Researcher: The target is the ubiquitin-like protein NEDD8: MLIKVKTLTGKEIELDIESGDKVERIKEKVEEKEGIPPAQQRLIFAGKQMNEDKTAADYKVVGGSVLHLVLALRGGC

The starting nanobody, numbered sequentially along its chain, is: QVQLQESGGGLVQAGGSLRLSCAASGRTFSLEVMGWFRQAPGKEREFVAAIWLQIGLTYDADSVKGRFAISRDNAKNTVYLQMNSLKPEDTAVYYCAADDDGYDVSRAEDYAYWGQGTQVTVSS

Modeller: All structures and binding effects here are model predictions, so experiments might show something different.

Researcher: Tell me whether Ser30Arg, in the binder's CDR1, makes binding better or worse.

Modeller: Neither; predicted binding is about equal. Serine grazes target Leu73 and Arg74, and arginine only grazes Leu73 and Gly75. The longer side chain finds no firm partner, so the starting design remains the parent.

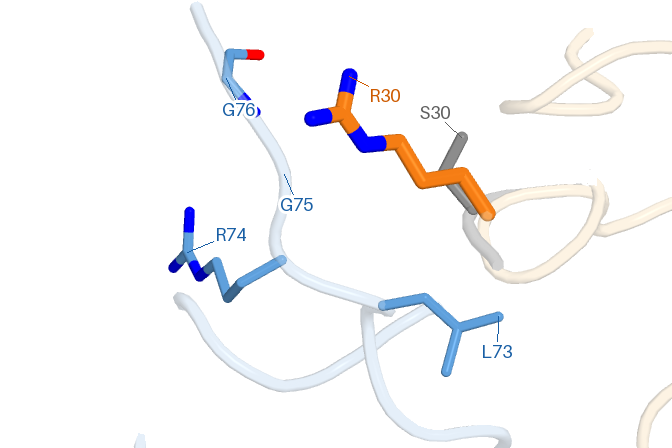
Ser30Arg near target Leu73, Arg74 and Gly75, with the old side chain gray, the new one orange and target residues blue. Each close-up shows one of several predicted models, with close polar atoms joined by dashes; the text follows the consensus of the predictions, so the two can differ.

Researcher: Should I prioritize Leu57Ser, in CDR2?

Modeller: No, predicted binding falls sharply. Leucine rests against His68 on a target strand, while the serine variant cannot be placed reliably on the target. A small polar group probably cannot replace that nonpolar cover.

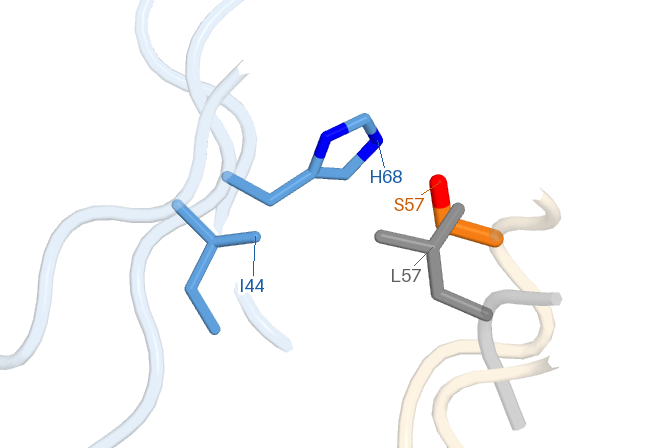
Leu57Ser with target Ile44 and His68.

Researcher: Does Tyr59Ile, also in CDR2, favour binding or disfavour it?

Modeller: The prediction disfavours it. Tyrosine lies across Ala46 and Gly47 in a target loop, whereas isoleucine reaches only Gly47. A broad ring seems to cover this loop better than a short, branched chain.

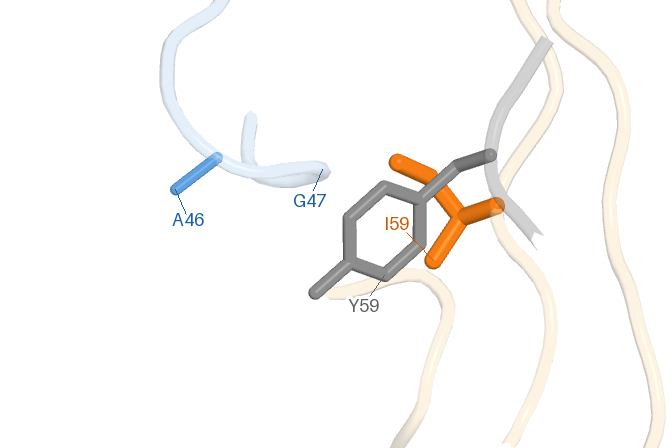
Tyr59Ile beside target Ala46 and Gly47.

Researcher: Do Phe29Tyr in CDR1 and Gly102Glu and Tyr103Lys in CDR3 together improve binding, or are they a liability?

Modeller: They're a large predicted liability. In the parent, Phe29 brushes target Leu73, Gly102 and Tyr103 form backbone hydrogen bonds with target Gln49, and the Tyr103 ring leans on it. The variant has no dependable bound arrangement. Disturbing that backbone pairing could be responsible, but this round cannot separate the swaps.

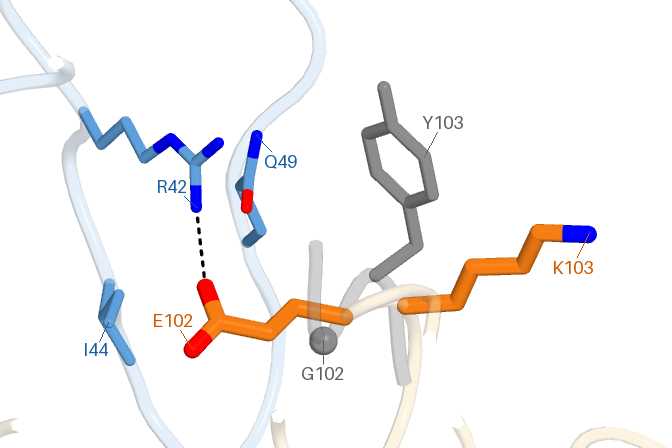
Gly102Glu and Tyr103Lys with target Arg42, Ile44 and Gln49.

Researcher: Does Asp101Asn, in CDR3, help or hurt?

Modeller: It helps in the prediction, and this becomes the parent. The salt bridge to target Arg42 gives way to a hydrogen bond, while the backbone bond to target Gln49 stays. Binder Glu32 already pairs with Arg42, so a neutral amide may satisfy the arginine without crowding negative charges together.

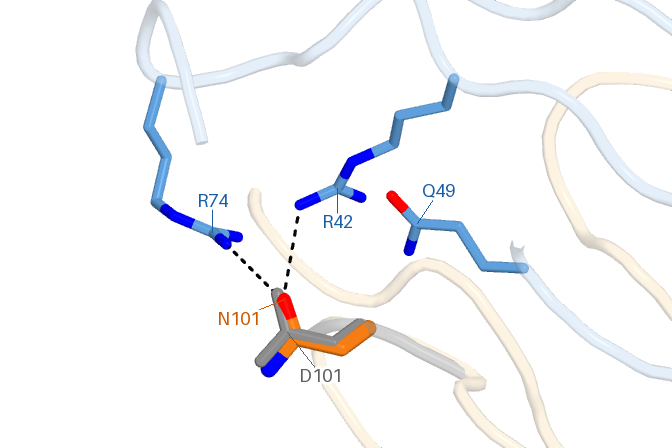
Asp101Asn with target Arg42, Gln49 and Arg74.

Researcher: Which direction does binding move with Ser30Asp, Trp52Tyr and Asp104Lys?

Modeller: Steeply downward, by prediction, so the parent stays. Position 30 still only skims the target's tail. In CDR2, Trp52 covers target Ile44, Lys48 and Gln49; tyrosine keeps Ile44 but shifts toward Gly47, hydrogen bonding to the backbone there and at Lys48. In CDR3, Lys104 replaces an acid with a positive charge beside target Lys48. Repulsion and the smaller ring are both plausible causes.

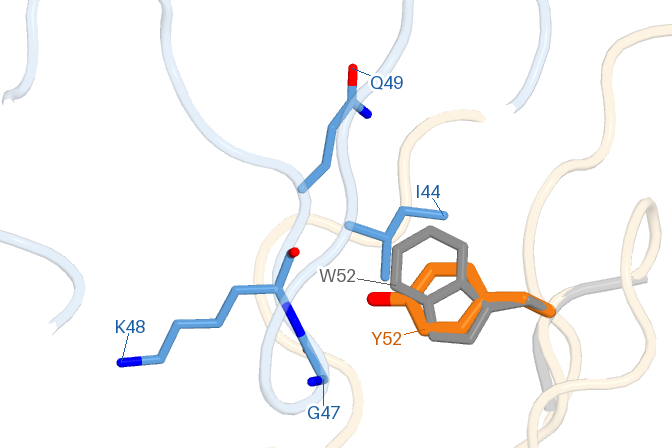
Trp52Tyr with target Ile44, Gly47, Lys48 and Gln49.

Researcher: Tell me whether Asp100Ser, in CDR3, leaves binding better or worse than the parent's.

Modeller: Much worse, as modelled. The backbone of Asp100 hydrogen bonds to target Arg42, which serine hardly meets. Binder Trp52 also loses target Lys48, and binder Gln54 loses Val70 and Leu73. The aspartate may hold CDR3 in a shape that seats the wider interface.

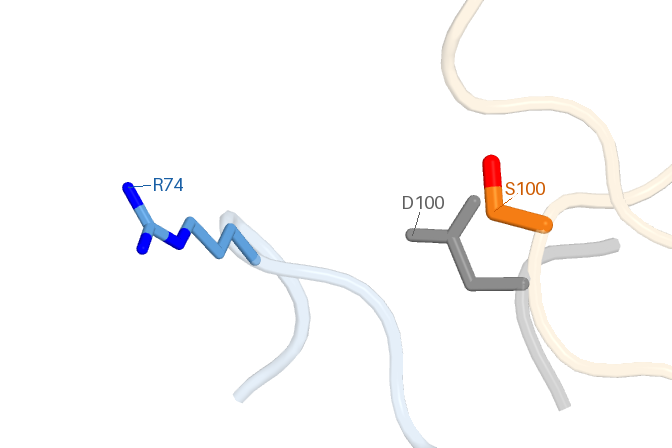
Asp100Ser near target Arg74.

Researcher: Should I prioritize Phe29Ala, Ser30Pro and Asn101Asp together?

Modeller: No, expected binding drops heavily. Ala29 gives up a light touch on target Leu73, Pro30 settles against that leucine, and Asp101 restores the salt bridge to target Arg42. Meanwhile, binder Asp100 loses its Arg42 bond and Trp52 leaves target Lys48 and Gln49. Undoing the favourable asparagine probably contributes, though its share is unknown.

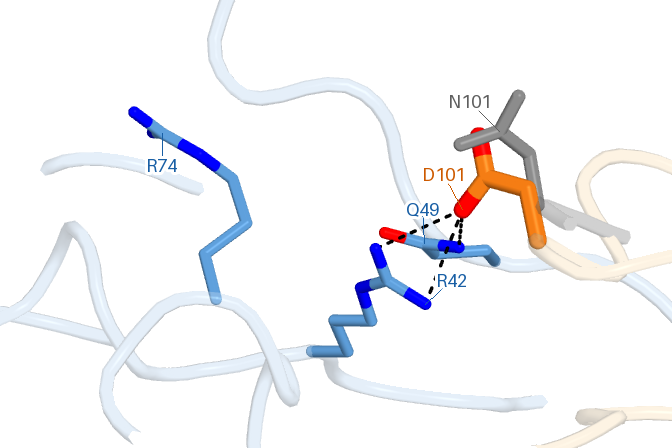
Asn101Asp with target Arg42, Gln49 and Arg74.

Researcher: Does Phe29Tyr alone favour binding or disfavour it?

Modeller: Neither, the prediction suggests. The ring trades slight contact with target Leu73 for closer contact with Arg74, and the parent is kept. This points toward the CDR3 swaps as the trouble in the earlier combination containing Phe29Tyr.

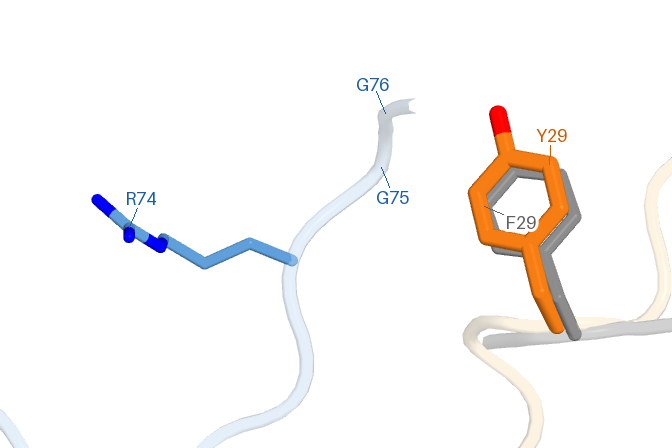
Phe29Tyr near target Arg74, Gly75 and Gly76.

Researcher: Does Gly102His improve binding, or is it a liability?

Modeller: It's a severe liability in the model. Glycine pairs its backbone with that of target Gln49, and with histidine no trustworthy complex emerges. The loop may need glycine's small size or its unusual backbone angles.

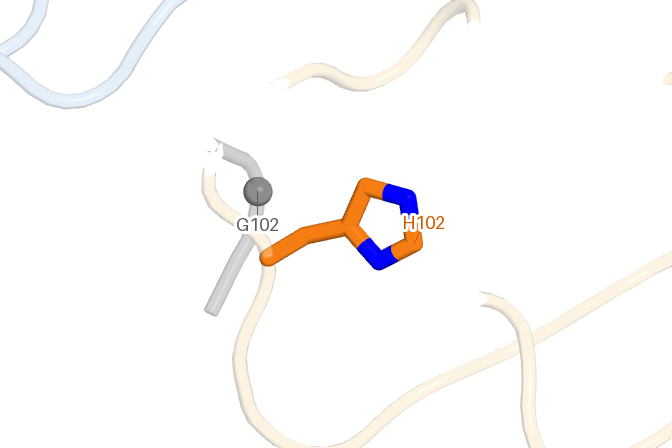
Gly102His, with no target residue close enough to be drawn.

Researcher: Does Asp100Glu help or hurt?

Modeller: Neither; computed binding is roughly level, and the parent stands. Glutamate preserves the backbone hydrogen bond to target Arg42. Since serine loses it, an acidic side chain seems to matter more than its exact length.

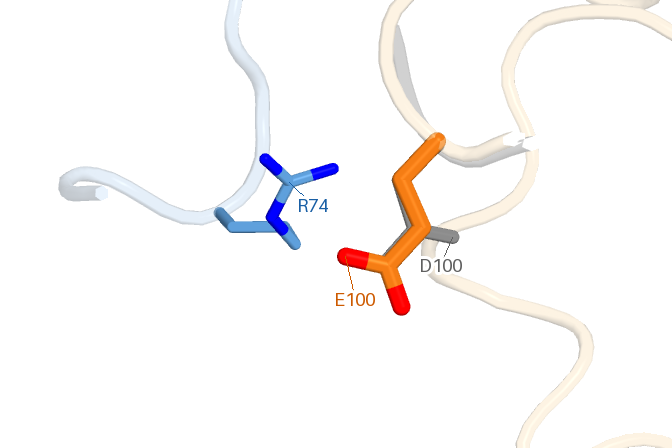
Asp100Glu near target Arg74.

Researcher: Which direction does binding move with Glu32Ile, Asn101Asp and Tyr103Leu?

Modeller: Far downward in the prediction. In CDR1, Ile32 forfeits the salt bridge to target Arg42 and merely brushes Leu73, although Asp101 forms its own bridge. Leu103 keeps the backbone pairing with target Gln49 but lacks the ring's contact. Binder Trp52 slides from Lys48 and Gln49 toward Gly47, and Gln54 loses target Val70. No single swap can take the blame.

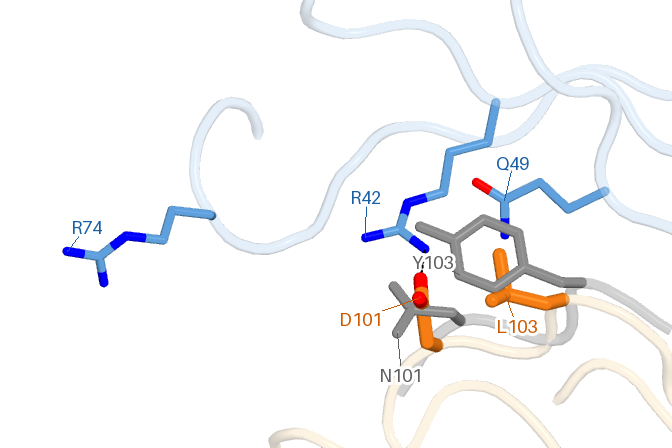
Tyr103Leu and Asn101Asp with target Arg42, Gln49 and Arg74.

Researcher: Tell me whether Ser106Trp, in CDR3, makes binding better or worse.

Modeller: Better, as predicted, giving a new parent. Serine has no lasting target contact, whereas tryptophan hydrogen bonds to the backbone of target Ala46. Binder Trp52 gains contact with target Gly47, and Tyr59 bonds to that glycine's backbone. A firmer hold on this loop apparently outweighs losing the backbone bond between binder Tyr103 and Gln49.

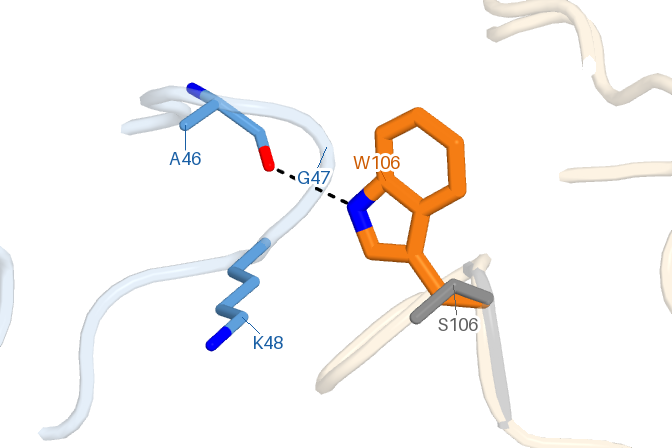
Ser106Trp beside target Ala46, Gly47 and Lys48.

Researcher: Should I prioritize Glu32Ser?

Modeller: No, modelled binding falls. The salt bridge to target Arg42 becomes a hydrogen bond. Binder Tyr103 recovers its backbone pairing, but Trp52 loses target Gly47, Lys48 and Gln49. Unlike position 101, this position seems to need its charge, and perhaps glutamate's reach.

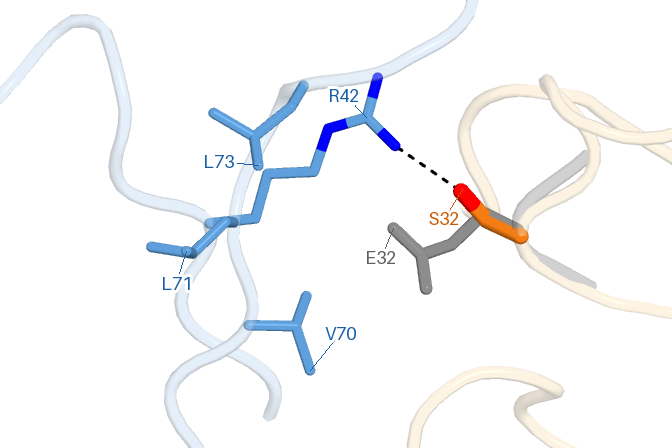
Glu32Ser with target Arg42, Val70, Leu71 and Leu73.

Researcher: Do Ser30Tyr, Asp100Glu and Val105Ser together favour binding or disfavour it?

Modeller: They favour it in the prediction, and all three enter the parent. Tyr30 lies against target Leu73 and Arg74, where serine only grazed Leu73. Glu100 retains the backbone bond to target Arg42. In CDR3, Ser105 keeps valine's backbone pairing with target Gly47 and replaces its nonpolar contact with a hydrogen bond. Binder Trp106 also gains contact with target Lys48. Asp100Glu was neutral alone, so the other swaps are likelier contributors, but neither is isolated.

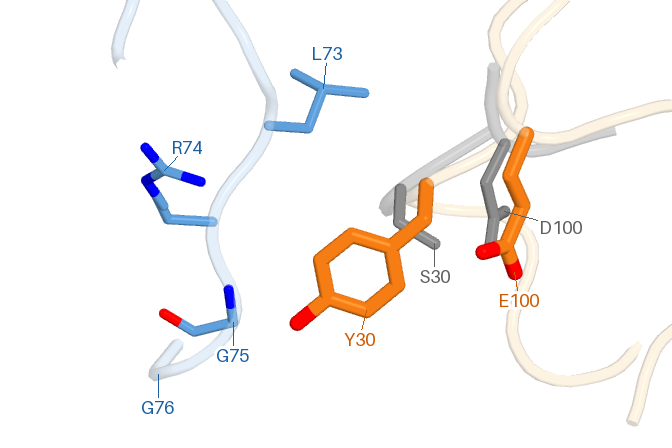
Ser30Tyr and Asp100Glu near target Leu73, Arg74, Gly75 and Gly76.

Researcher: Do Tyr30Ile, Gly102Ala and Ser105Met improve binding, or are they a liability?

Modeller: They're a major predicted liability. Ile30 only skims target Leu73, Ala102 loses the backbone pairing with target Gln49, and Met105 trades serine's extra hydrogen bond to target Gly47 for nonpolar contact. Binder Trp52 loses Gly47 and Lys48, and gains elsewhere, including Tyr103 pairing with Gln49 again, apparently don't compensate. This fits a need for glycine at 102 without proving it.

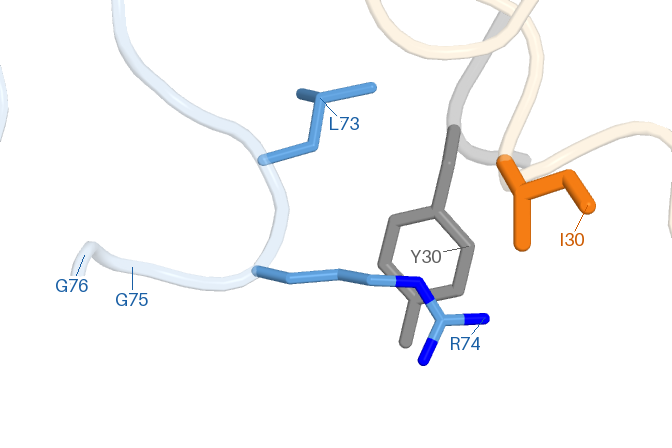
Tyr30Ile near target Leu73, Arg74, Gly75 and Gly76.

Researcher: Does Asp104Ser help or hurt?

Modeller: It hurts badly in the prediction, so the parent stays. Aspartate sits against target Lys48 and forms a salt bridge, while serine scarcely reaches Gly47 or Lys48. Binder Ser105 moves against Gly47, but Tyr103 leaves target Gln49 and Trp106 loses its bond to Ala46. The charge pair probably anchors this stretch of CDR3.

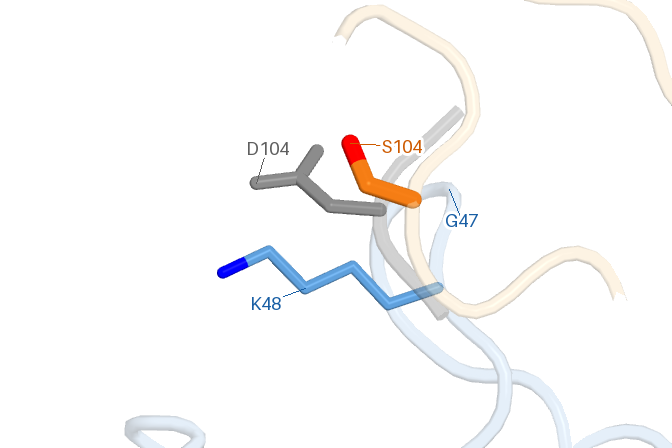
Asp104Ser beside target Gly47 and Lys48.

Researcher: Which design comes out best overall?

Modeller: The one carrying Ser30Tyr, Asp100Glu, Asp101Asn, Val105Ser and Ser106Trp. Its interface is confidently modelled, and its predicted binding is far better than the starting design's. Its sequence is: QVQLQESGGGLVQAGGSLRLSCAASGRTFYLEVMGWFRQAPGKEREFVAAIWLQIGLTYDADSVKGRFAISRDNAKNTVYLQMNSLKPEDTAVYYCAADENGYDSWRAEDYAYWGQGTQVTVSS

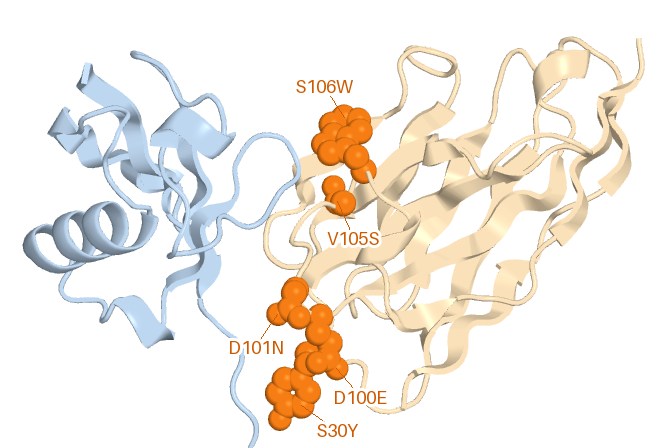
The final complex, with the target pale blue, the binder pale orange and side chains that differ from the start as orange spheres.

Researcher: What does this target want from a binder?

Modeller: The predictions favour carefully placed acids: binder Glu32 facing target Arg42, and Asp104 facing target Lys48. Either aspartate or glutamate suits position 100, while neutral asparagine is preferred at 101.

Around the target loop from Ala46 to Gln49, they favour glycine at binder position 102 for backbone pairing, tyrosine at 59 and tryptophan at 106. Tyr103 and Ser105 fit there too, though neither is tested alone.

On the target's strands, binder Trp52 covers Ile44, Ile55 and Leu57 cover His68, and Gln54 meets Val70 and the Leu71 backbone. Among these, only Leu57 is changed alone, and the result supports keeping its nonpolar bulk. Near the target's tail, binder positions 29 and 30 are more tolerant, with aromatic rings fitting against Leu73 and Arg74.

The predictions argue against serine at binder positions 32, 57, 100 or 104, isoleucine at 59, anything larger than glycine at 102, and probably a positive charge facing target Lys48.